Biochemist: What surface does this antibody Fv cover on its target, a winged helix-turn-helix domain-containing protein from Gammaproteobacteria?

The target is: ITLPRAAYEMLVAFVTNPGEILSRERLLRMLSARRVDNPDLRTVDVLIRRLRHKLRADLLVTQHGEGYFLAADVY

The starting design is: VH: QVQLVQSGAEVKKPGSSVKVSCKASGGTLRGYSVSWVRQAPGQGLEWMGGIAVVAGRTNYAQKFQGRVTITADESSAYMELSSLRSEDTAVYYCATIPTDTDAEAFDYWGQGTLVTVSS VL: DIQMTQSPSTLSASVGDRVTITCRASQNIYDILAWYQQKPGKAPNLLIYKADDLYTGVPSRFSGSGSGTEFTLTISSLQPDDLATYYCQQALRGTTFGQGTKVEVK

Predicted complex (target, then binder):
């Protein structure tokens, strides 16, 4: 599975923070800290959508009103 | 398409608890977040909290933290509100959001459950 | 807490009129805003999500706009069936609804 660099970095953020909800604003801060361009919240939404498209759609879960987390999988 | 069917109206005394159910008909709640939203007579909508069903993960509005408990399985969600007061008289709705979307908006709603708190 | 303030609280308009309802957030909520319609005695129905995306099956006379702290719901040509109370809702941090706008058809 091939991911753009930004989407891959976002996936790493979820994997290295297991069980944690990452807010849209926190994800935006992480992207802003590593880039010279000026990403906005739509950038976060696009990357989340791309991750869901490349992975199983049910793996990256929206916690309503808080952000996103990687569902515990398991079997 | 999921339909949400809620339990019937209840009359409760102050200080007691109520548990309202929300049953998915024609489908499953897996893949959804279920929230509870209440509406006092003549008033607006007030979000109480919700649950991401697949993970069993809850979040609550600060106003209700400590008084509300939300649970769910693949077929039903439940909301229990304790230490009832007359101000808790309202219609209680369950509502869903798919957990694989960035929309964060309630697409399906139950029919509502009237809870009346009176002495 | 993010406060959502709607205006006006009530409006009355004639069939065919263009109706605009405003929702103001106390903080930047980007585009994380939805609009709902509630008819008397019924559960709310979703109209708009992400500020300007029309929910499936909603008539095209409804539209949303705005971002940041100011948002509008527009009904381009009011119909009798649009008699309802309308609510905005943010979901950036927690979930809060506006207090509602009651639309009456003259």
């Amino acid at each position: 599975i091939t991911l753009p660099r930004a989407a891959y970095e976002m996936l790493v953020a979820f994997v290295t923070n297991p069980g944690e909800i990452l807010s849209r604003e926190r994800l935006l801060r992480m992207l802003s800290a590593r880039r010279v361009d000026n990403p906005d919240l739509r950038t976060v939404d696009v990357l989340i959508r791309r991750l869901r498209h490349k992975l199983r759609a049910d793996l990256l879960v929206t916690q309503h009103g808080e952000g996103y987390f990687l569902a515990a999988d398991v079997y | 398409q999921v339909q949400l069917v809620q339990s019937g109206a209840e009359v409760k005394k102050p200080g007691s608890s109520v548990k309202v159910s929300c049953k998915a008909s024609g489908g499953t709640l897996r893949g959804y977040s279920v929230s509870w939203v209440r509406q006092a007579p003549g008033q607006g909508l007030e979000w109480m909290g919700g649950i991401a069903v697949v993970a069993g993960r809850t979040n609550y509005a600060q106003k209700f933290q400590g008084r509300v408990t939300i649970t769910a399985d693949e077929s039903s969600a439940y909301m229990e509100l304790s230490s009832l007061r007359s101000e808790d008289t309202a219609v209680y709705y369950c509502a869903t959001i798919p957990t694989d979307t960035d929309a964060e908006a309630f697409d399906y709603w139950g029919q509502g459950t009237l809870v009346t708190v009176s002495s | 807490d993010i406060q959502m303030t709607q205006s006006p609280s009530t409006l009355s308009a004639s069939v065919g009129d263009r109706v605009t309802i405003t929702c103001r957030a106390s903080q930047n909520i980007y585009d994380i805003l939805a609009w709902y319609q509630q008819k008397p005695g019924k559960a709310p129905n979703l109209l708009i999500y992400k500020a300007d995306d029309l929910y499936t099956g909603v008539p095209s006379r409804f539209s949303g706009s705005g971002s940041g702290t100011e948002f509008t719901l527009t009904i381009s040509s009011l119909q009798p069936d649009d008699l309802a109370t309308y609510y905005c809702q943010q979901a950036l941090r927690g979930t809060t609804f506006g207090q509602g706008t009651k639309v009456e058809v003259k």

Structural biologist: It spans a charged helical face and the neighbouring strands and loops. Every structure and outcome here is a computed prediction, not a measurement. Numbering is sequential along each chain, and residues without a heavy-chain or light-chain label are the target's.

Biochemist: Light-chain Asp31 sits near the like-charged Asp45, and light-chain Thr95 hydrogen-bonds to His64. Which way does binding move with D31L plus T95W?

Structural biologist: Downward, in the prediction. The mutant has no reliable pose, so contacts can't explain the loss or assign blame.

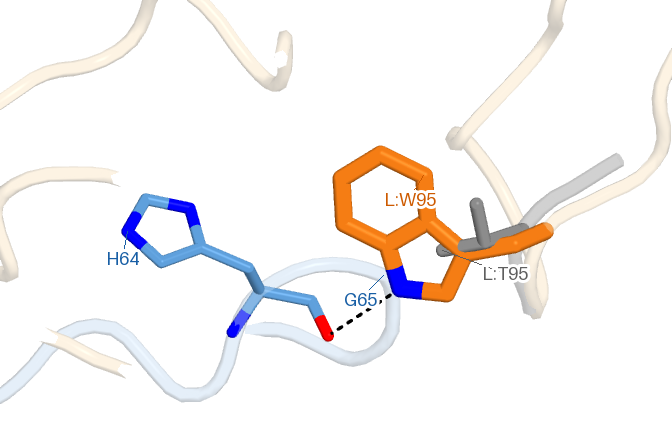
Light-chain T95W beside His64 and Gly65, with the old side chain gray, the new one orange and target residues blue. Throughout, dashed lines are the polar contacts of just the one model drawn; a bond that most other predictions lack is treated as absent in the text.

Biochemist: Heavy-chain Asp102 salt-bridges Arg49, lies near Asp45 and bonds to Arg24 through its backbone. Is D102E a help, a hindrance or neither?

Structural biologist: A predicted help, and it becomes the running best. Glutamate keeps those bonds, adds a salt bridge to Arg52, and rests against Asp45, Ile48, Arg49 and Tyr68. The backbone of heavy-chain Thr101 also bonds to Arg52 now. The extra methylene probably lets the carboxylate reach both arginines.

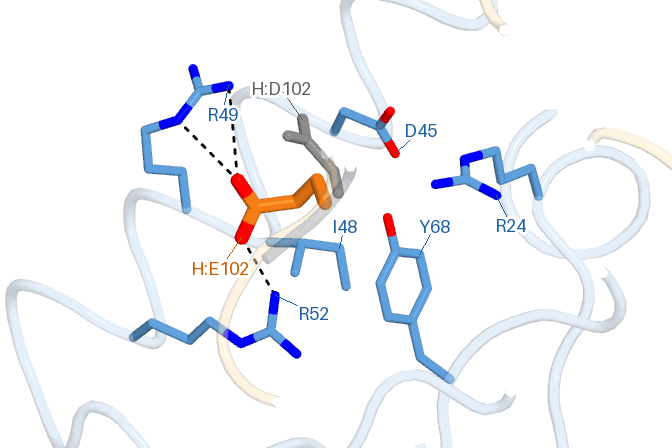
Heavy-chain D102E among Arg24, Asp45, Ile48, Arg49, Arg52 and Tyr68.

Biochemist: Heavy-chain Ala52 only grazes Gln63. Does A52T raise, lower or preserve binding?

Structural biologist: It raises predicted binding and is kept. Threonine hydrogen-bonds to Gln63 and leans on Phe69, apparently suiting a spot that is part polar, part greasy. That seems to outweigh heavy-chain Asn59 losing its bonds to Gln63 and His64, and light-chain Asp31 losing a salt bridge to Arg42.

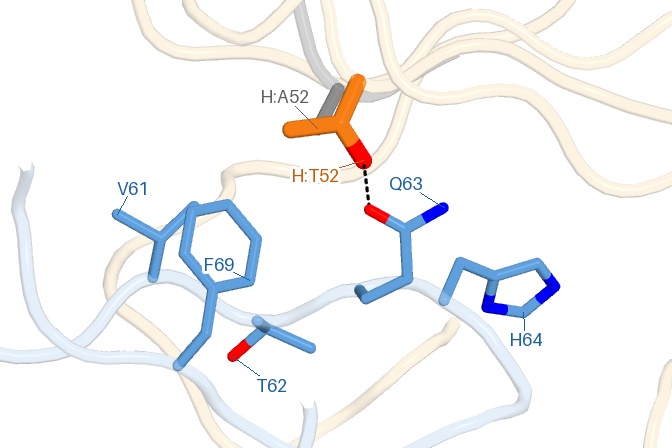
Heavy-chain A52T near Gln63 and Phe69.

Biochemist: Light-chain Asp31 now rests against Arg42, still near Asp45. What affinity change is expected from D31H?

Structural biologist: A decrease is expected, so aspartate stays. Histidine touches Leu41 and Arg42 and hydrogen-bonds to Asp45, which doesn't explain the drop. Perhaps a negative charge beside Arg42 is worth the repulsion from Asp45.

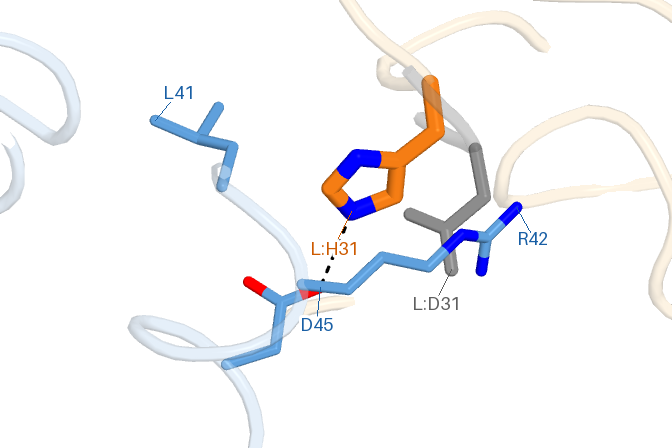
Light-chain D31H beside Leu41, Arg42 and Asp45.

Biochemist: Heavy-chain Thr52 contacts Gln63 and Phe69, heavy-chain Arg57 bonds to Gly19's backbone and lies against Ile21 and Phe69, and heavy-chain Thr58 skims Gln63 and Glu66. Light-chain Ile32 touches Arg24. Would heavy-chain T52L, R57Q and T58S with light-chain I32K hurt?

Structural biologist: Yes, they're predicted to hurt badly, and no dependable pose emerges. Losing the hydroxyl that holds Gln63, or putting lysine beside Arg24, could contribute, but neither is isolated.

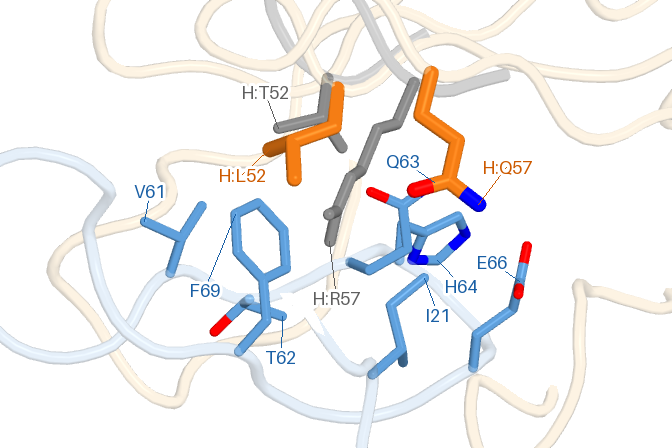
Heavy-chain R57Q and T52L, laid onto the earlier design's pose, near Ile21, Gln63 and Phe69.

Biochemist: Imagine the running best with heavy-chain R57Y, replacing that same arginine, and light-chain L92W, replacing a leucine against Leu41. How would affinity compare?

Structural biologist: Far lower, as modelled. Tyrosine keeps the Gly19 bond and meets Gln63 and Phe69, but loses Ile21. Tryptophan spreads over Arg24, Glu25, Leu28 and Leu41. Either ring might fit poorly despite the added contact.

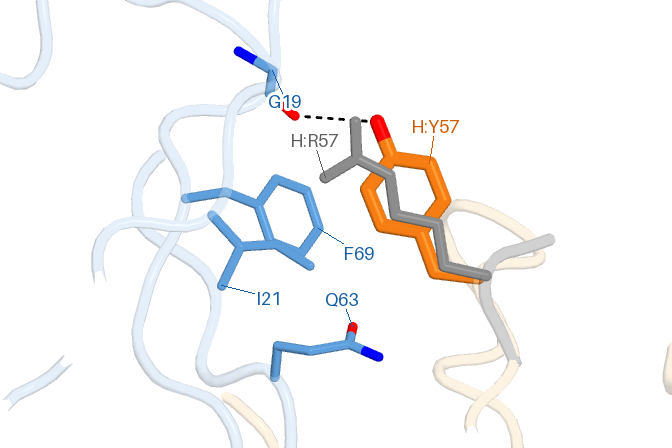
Heavy-chain R57Y with Gly19, Ile21, Gln63 and Phe69.

Biochemist: Heavy-chain Asp100 hardly reaches Arg52 and Ala57. In which direction does D100N move binding?

Structural biologist: No shift is predicted, so it isn't kept. Asparagine is equally peripheral, suggesting this charge matters little.

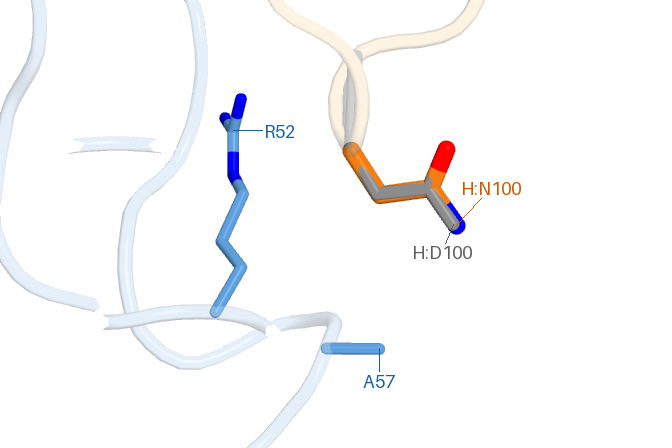
Heavy-chain D100N near Arg52 and Ala57.

Biochemist: Heavy-chain Thr99 sits against Val61, and its backbone bonds to Arg52 and Thr62. Your verdict on T99V?

Structural biologist: Neither help nor hindrance is predicted, and threonine stays. The similarly shaped valine makes the same contacts, though heavy-chain Thr101 loses its Arg52 bond. The hydroxyl looks dispensable.

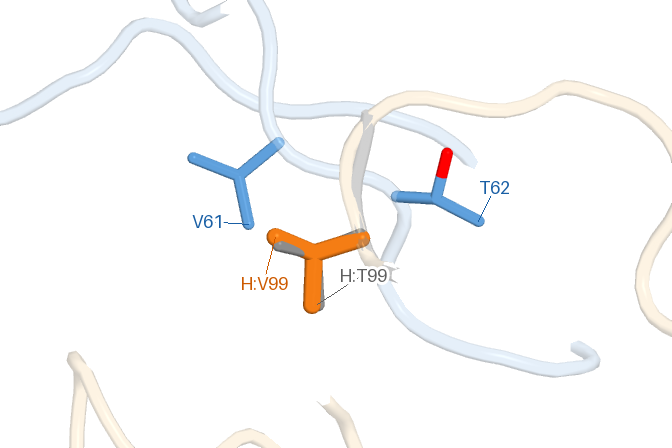
Heavy-chain T99V beside Val61 and Thr62.

Biochemist: Heavy-chain Ile97 leans on His64. Does I97N raise, lower or preserve binding?

Structural biologist: It preserves computed binding and isn't adopted. Asparagine scarcely meets His64, and heavy-chain Trp47 loses its contact there too, so that packing seems to contribute little.

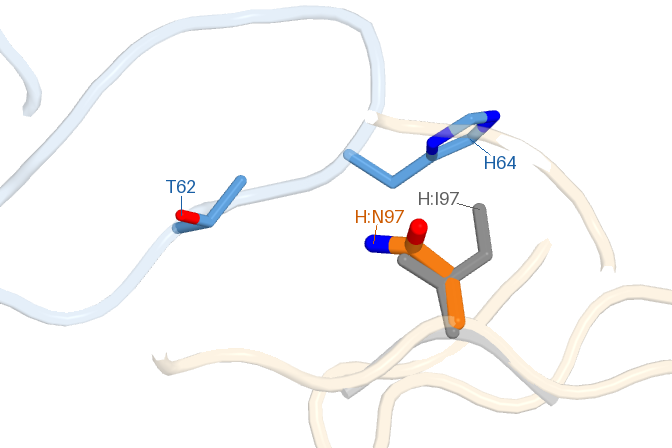
Heavy-chain I97N near Thr62 and His64.

Biochemist: Heavy-chain Thr52 holds Gln63 and Phe69, heavy-chain Val54 brushes Val61, light-chain Ile32 meets Arg24, and light-chain Arg93 salt-bridges Glu25. What is expected from heavy-chain T52P and V54P with light-chain I32V and R93T?

Structural biologist: A large decrease in predicted affinity. Heavy-chain Pro52 touches Gln63 without the hydrogen bond or the Phe69 contact, and the other new residues touch little or nothing. The prolines may distort their loop, though the substitutions can't be separated.

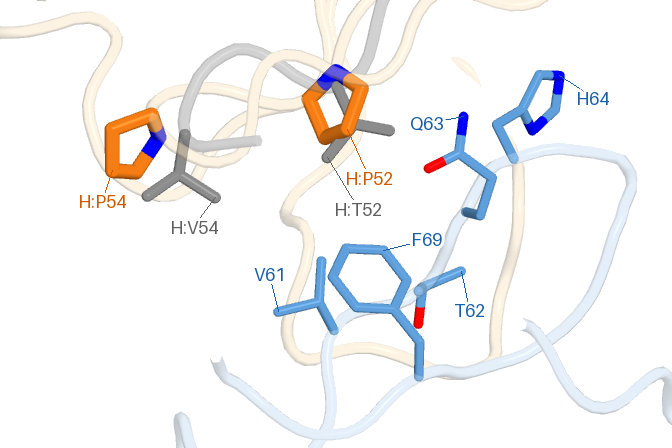
Heavy-chain T52P and V54P near Val61, Gln63 and Phe69.

Biochemist: Light-chain Tyr30 and Leu92 both touch Leu41, light-chain Ala91 grazes Arg24, His64 and Gly65, and light-chain Arg93 pairs with Glu25. Would Y30S, A91G, L92F and R93Y together hurt?

Structural biologist: No, they're predicted to help, giving a new running best. Phenylalanine covers Arg24, Glu25 and Leu41, serine still meets Leu41, and glycine and tyrosine make only glancing contact. The Glu25 salt bridge goes, while light-chain Asp31 regains one with Arg42. The phenylalanine's broader packing may contribute, but the credit belongs to the set.

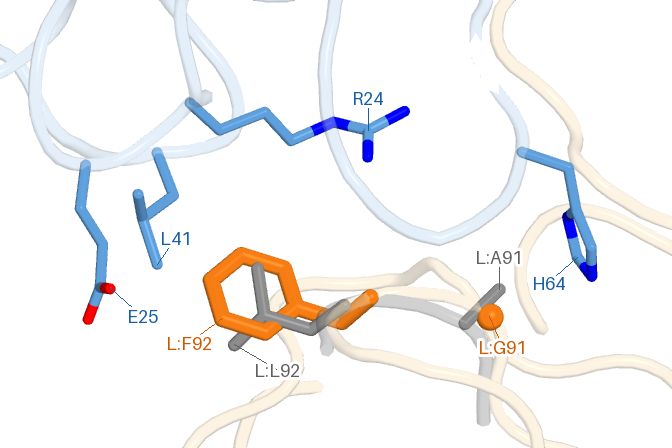
Light-chain L92F and A91G with Arg24, Glu25, Leu41 and His64.

Biochemist: Light-chain Tyr93 just brushes Gly65. How would a mutant differing only by Y93N compare?

Structural biologist: Its modelled affinity is comparable, so tyrosine remains. Asparagine also just brushes Gly65, and probably neither side chain does much.

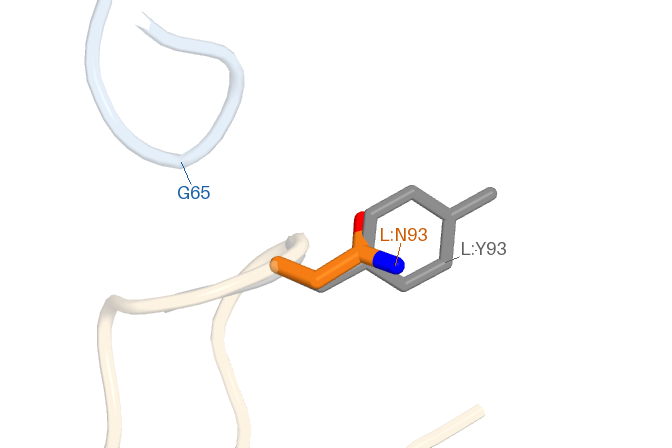
Light-chain Y93N near Gly65.

Biochemist: Back to heavy-chain Ile97, against His64. Which way does I97L send binding?

Structural biologist: Neither way, by the prediction, and isoleucine stays. Leucine also rests on His64. Together with the asparagine result, that suggests a tolerant position.

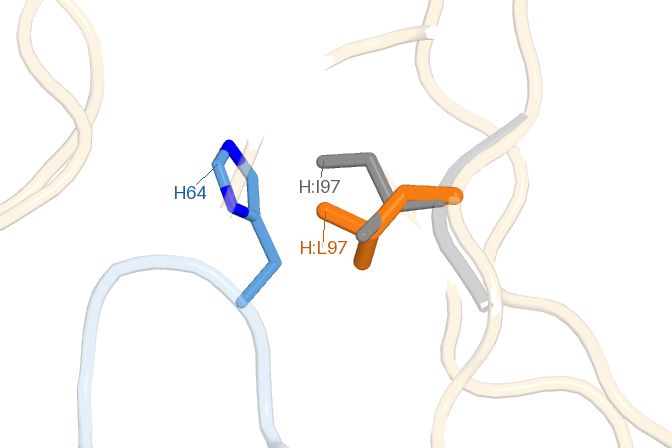
Heavy-chain I97L beside His64.

Biochemist: Heavy-chain Thr99 still contacts Arg52, Val61 and Thr62. Is T99Y a help, a hindrance or neither?

Structural biologist: A severe predicted hindrance. Tyrosine keeps those contacts and reaches Asp58, while heavy-chain Thr52 comes away from Phe69. Since valine is tolerated, bulk is the likely problem.

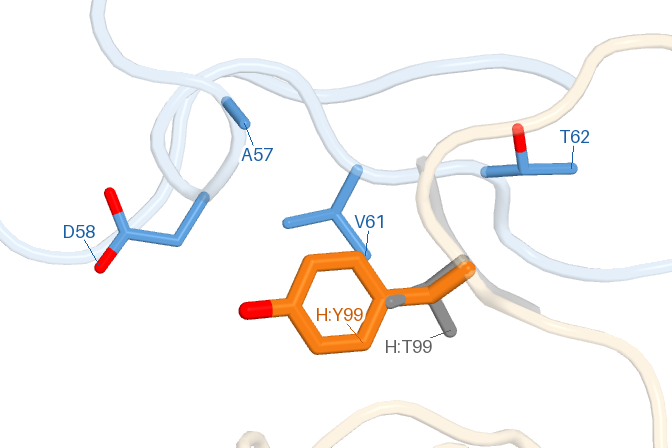
Heavy-chain T99Y among Ala57, Asp58, Val61 and Thr62.

Biochemist: Light-chain Ile32 lies against Arg24, and light-chain Gly94 bonds to Gly65, backbone to backbone. Do I32V and G94L together raise, lower or preserve binding?

Structural biologist: They raise predicted binding, and both are kept. Their own contacts are unchanged, but heavy-chain Asn59 regains hydrogen bonds to Glu66 and the His64 backbone. Replacing glycine might stiffen its loop, or the smaller valine might ease the fit, though neither is tested alone.

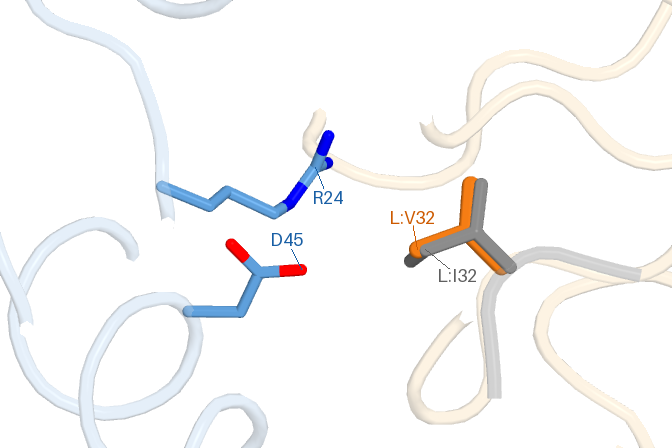
Light-chain I32V near Arg24 and Asp45.

Biochemist: Which design is best overall?

Structural biologist: That one, with predicted binding far better than the start's. It carries heavy-chain A52T and D102E, and light-chain Y30S, I32V, A91G, L92F, R93Y and G94L.

Its sequence is: VH: QVQLVQSGAEVKKPGSSVKVSCKASGGTLRGYSVSWVRQAPGQGLEWMGGITVVAGRTNYAQKFQGRVTITADESSAYMELSSLRSEDTAVYYCATIPTDTEAEAFDYWGQGTLVTVSS VL: DIQMTQSPSTLSASVGDRVTITCRASQNISDVLAWYQQKPGKAPNLLIYKADDLYTGVPSRFSGSGSGTEFTLTISSLQPDDLATYYCQQGFYLTTFGQGTKVEVK

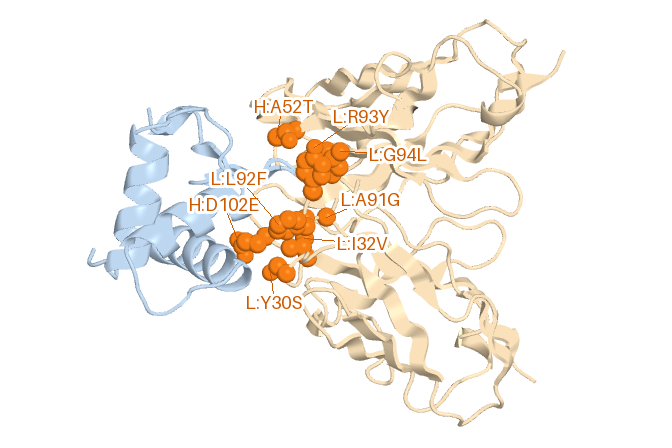
The final complex, with the target pale blue, the binder pale orange and side chains that differ from the start as orange spheres.

Biochemist: So what does this target want from a binder?

Structural biologist: The predictions most clearly favor glutamate at heavy-chain 102, long enough to bridge Arg49 and Arg52, and a small hydrogen-bonding threonine at heavy-chain 52, against Gln63 and Phe69. Heavy-chain 99 bonds through its backbone and seems to need a compact side chain. Heavy-chain Arg57 on Gly19, Ile21 and Phe69, and heavy-chain Glu104 on Arg24 and His64, also carry the modelled interface, though neither is changed alone.

At light-chain 31, aspartate is favored over histidine. Light-chain Phe92, Val32 and Leu94 are favored only as members of groups, while heavy-chain 97 and 100 and light-chain 93 look tolerant.

The predictions disfavor tyrosine at heavy-chain 99, the light-chain D31L and T95W pair, and every combination tried that replaces heavy-chain Thr52 or Arg57. Avoid adding bulk merely to touch more of the target.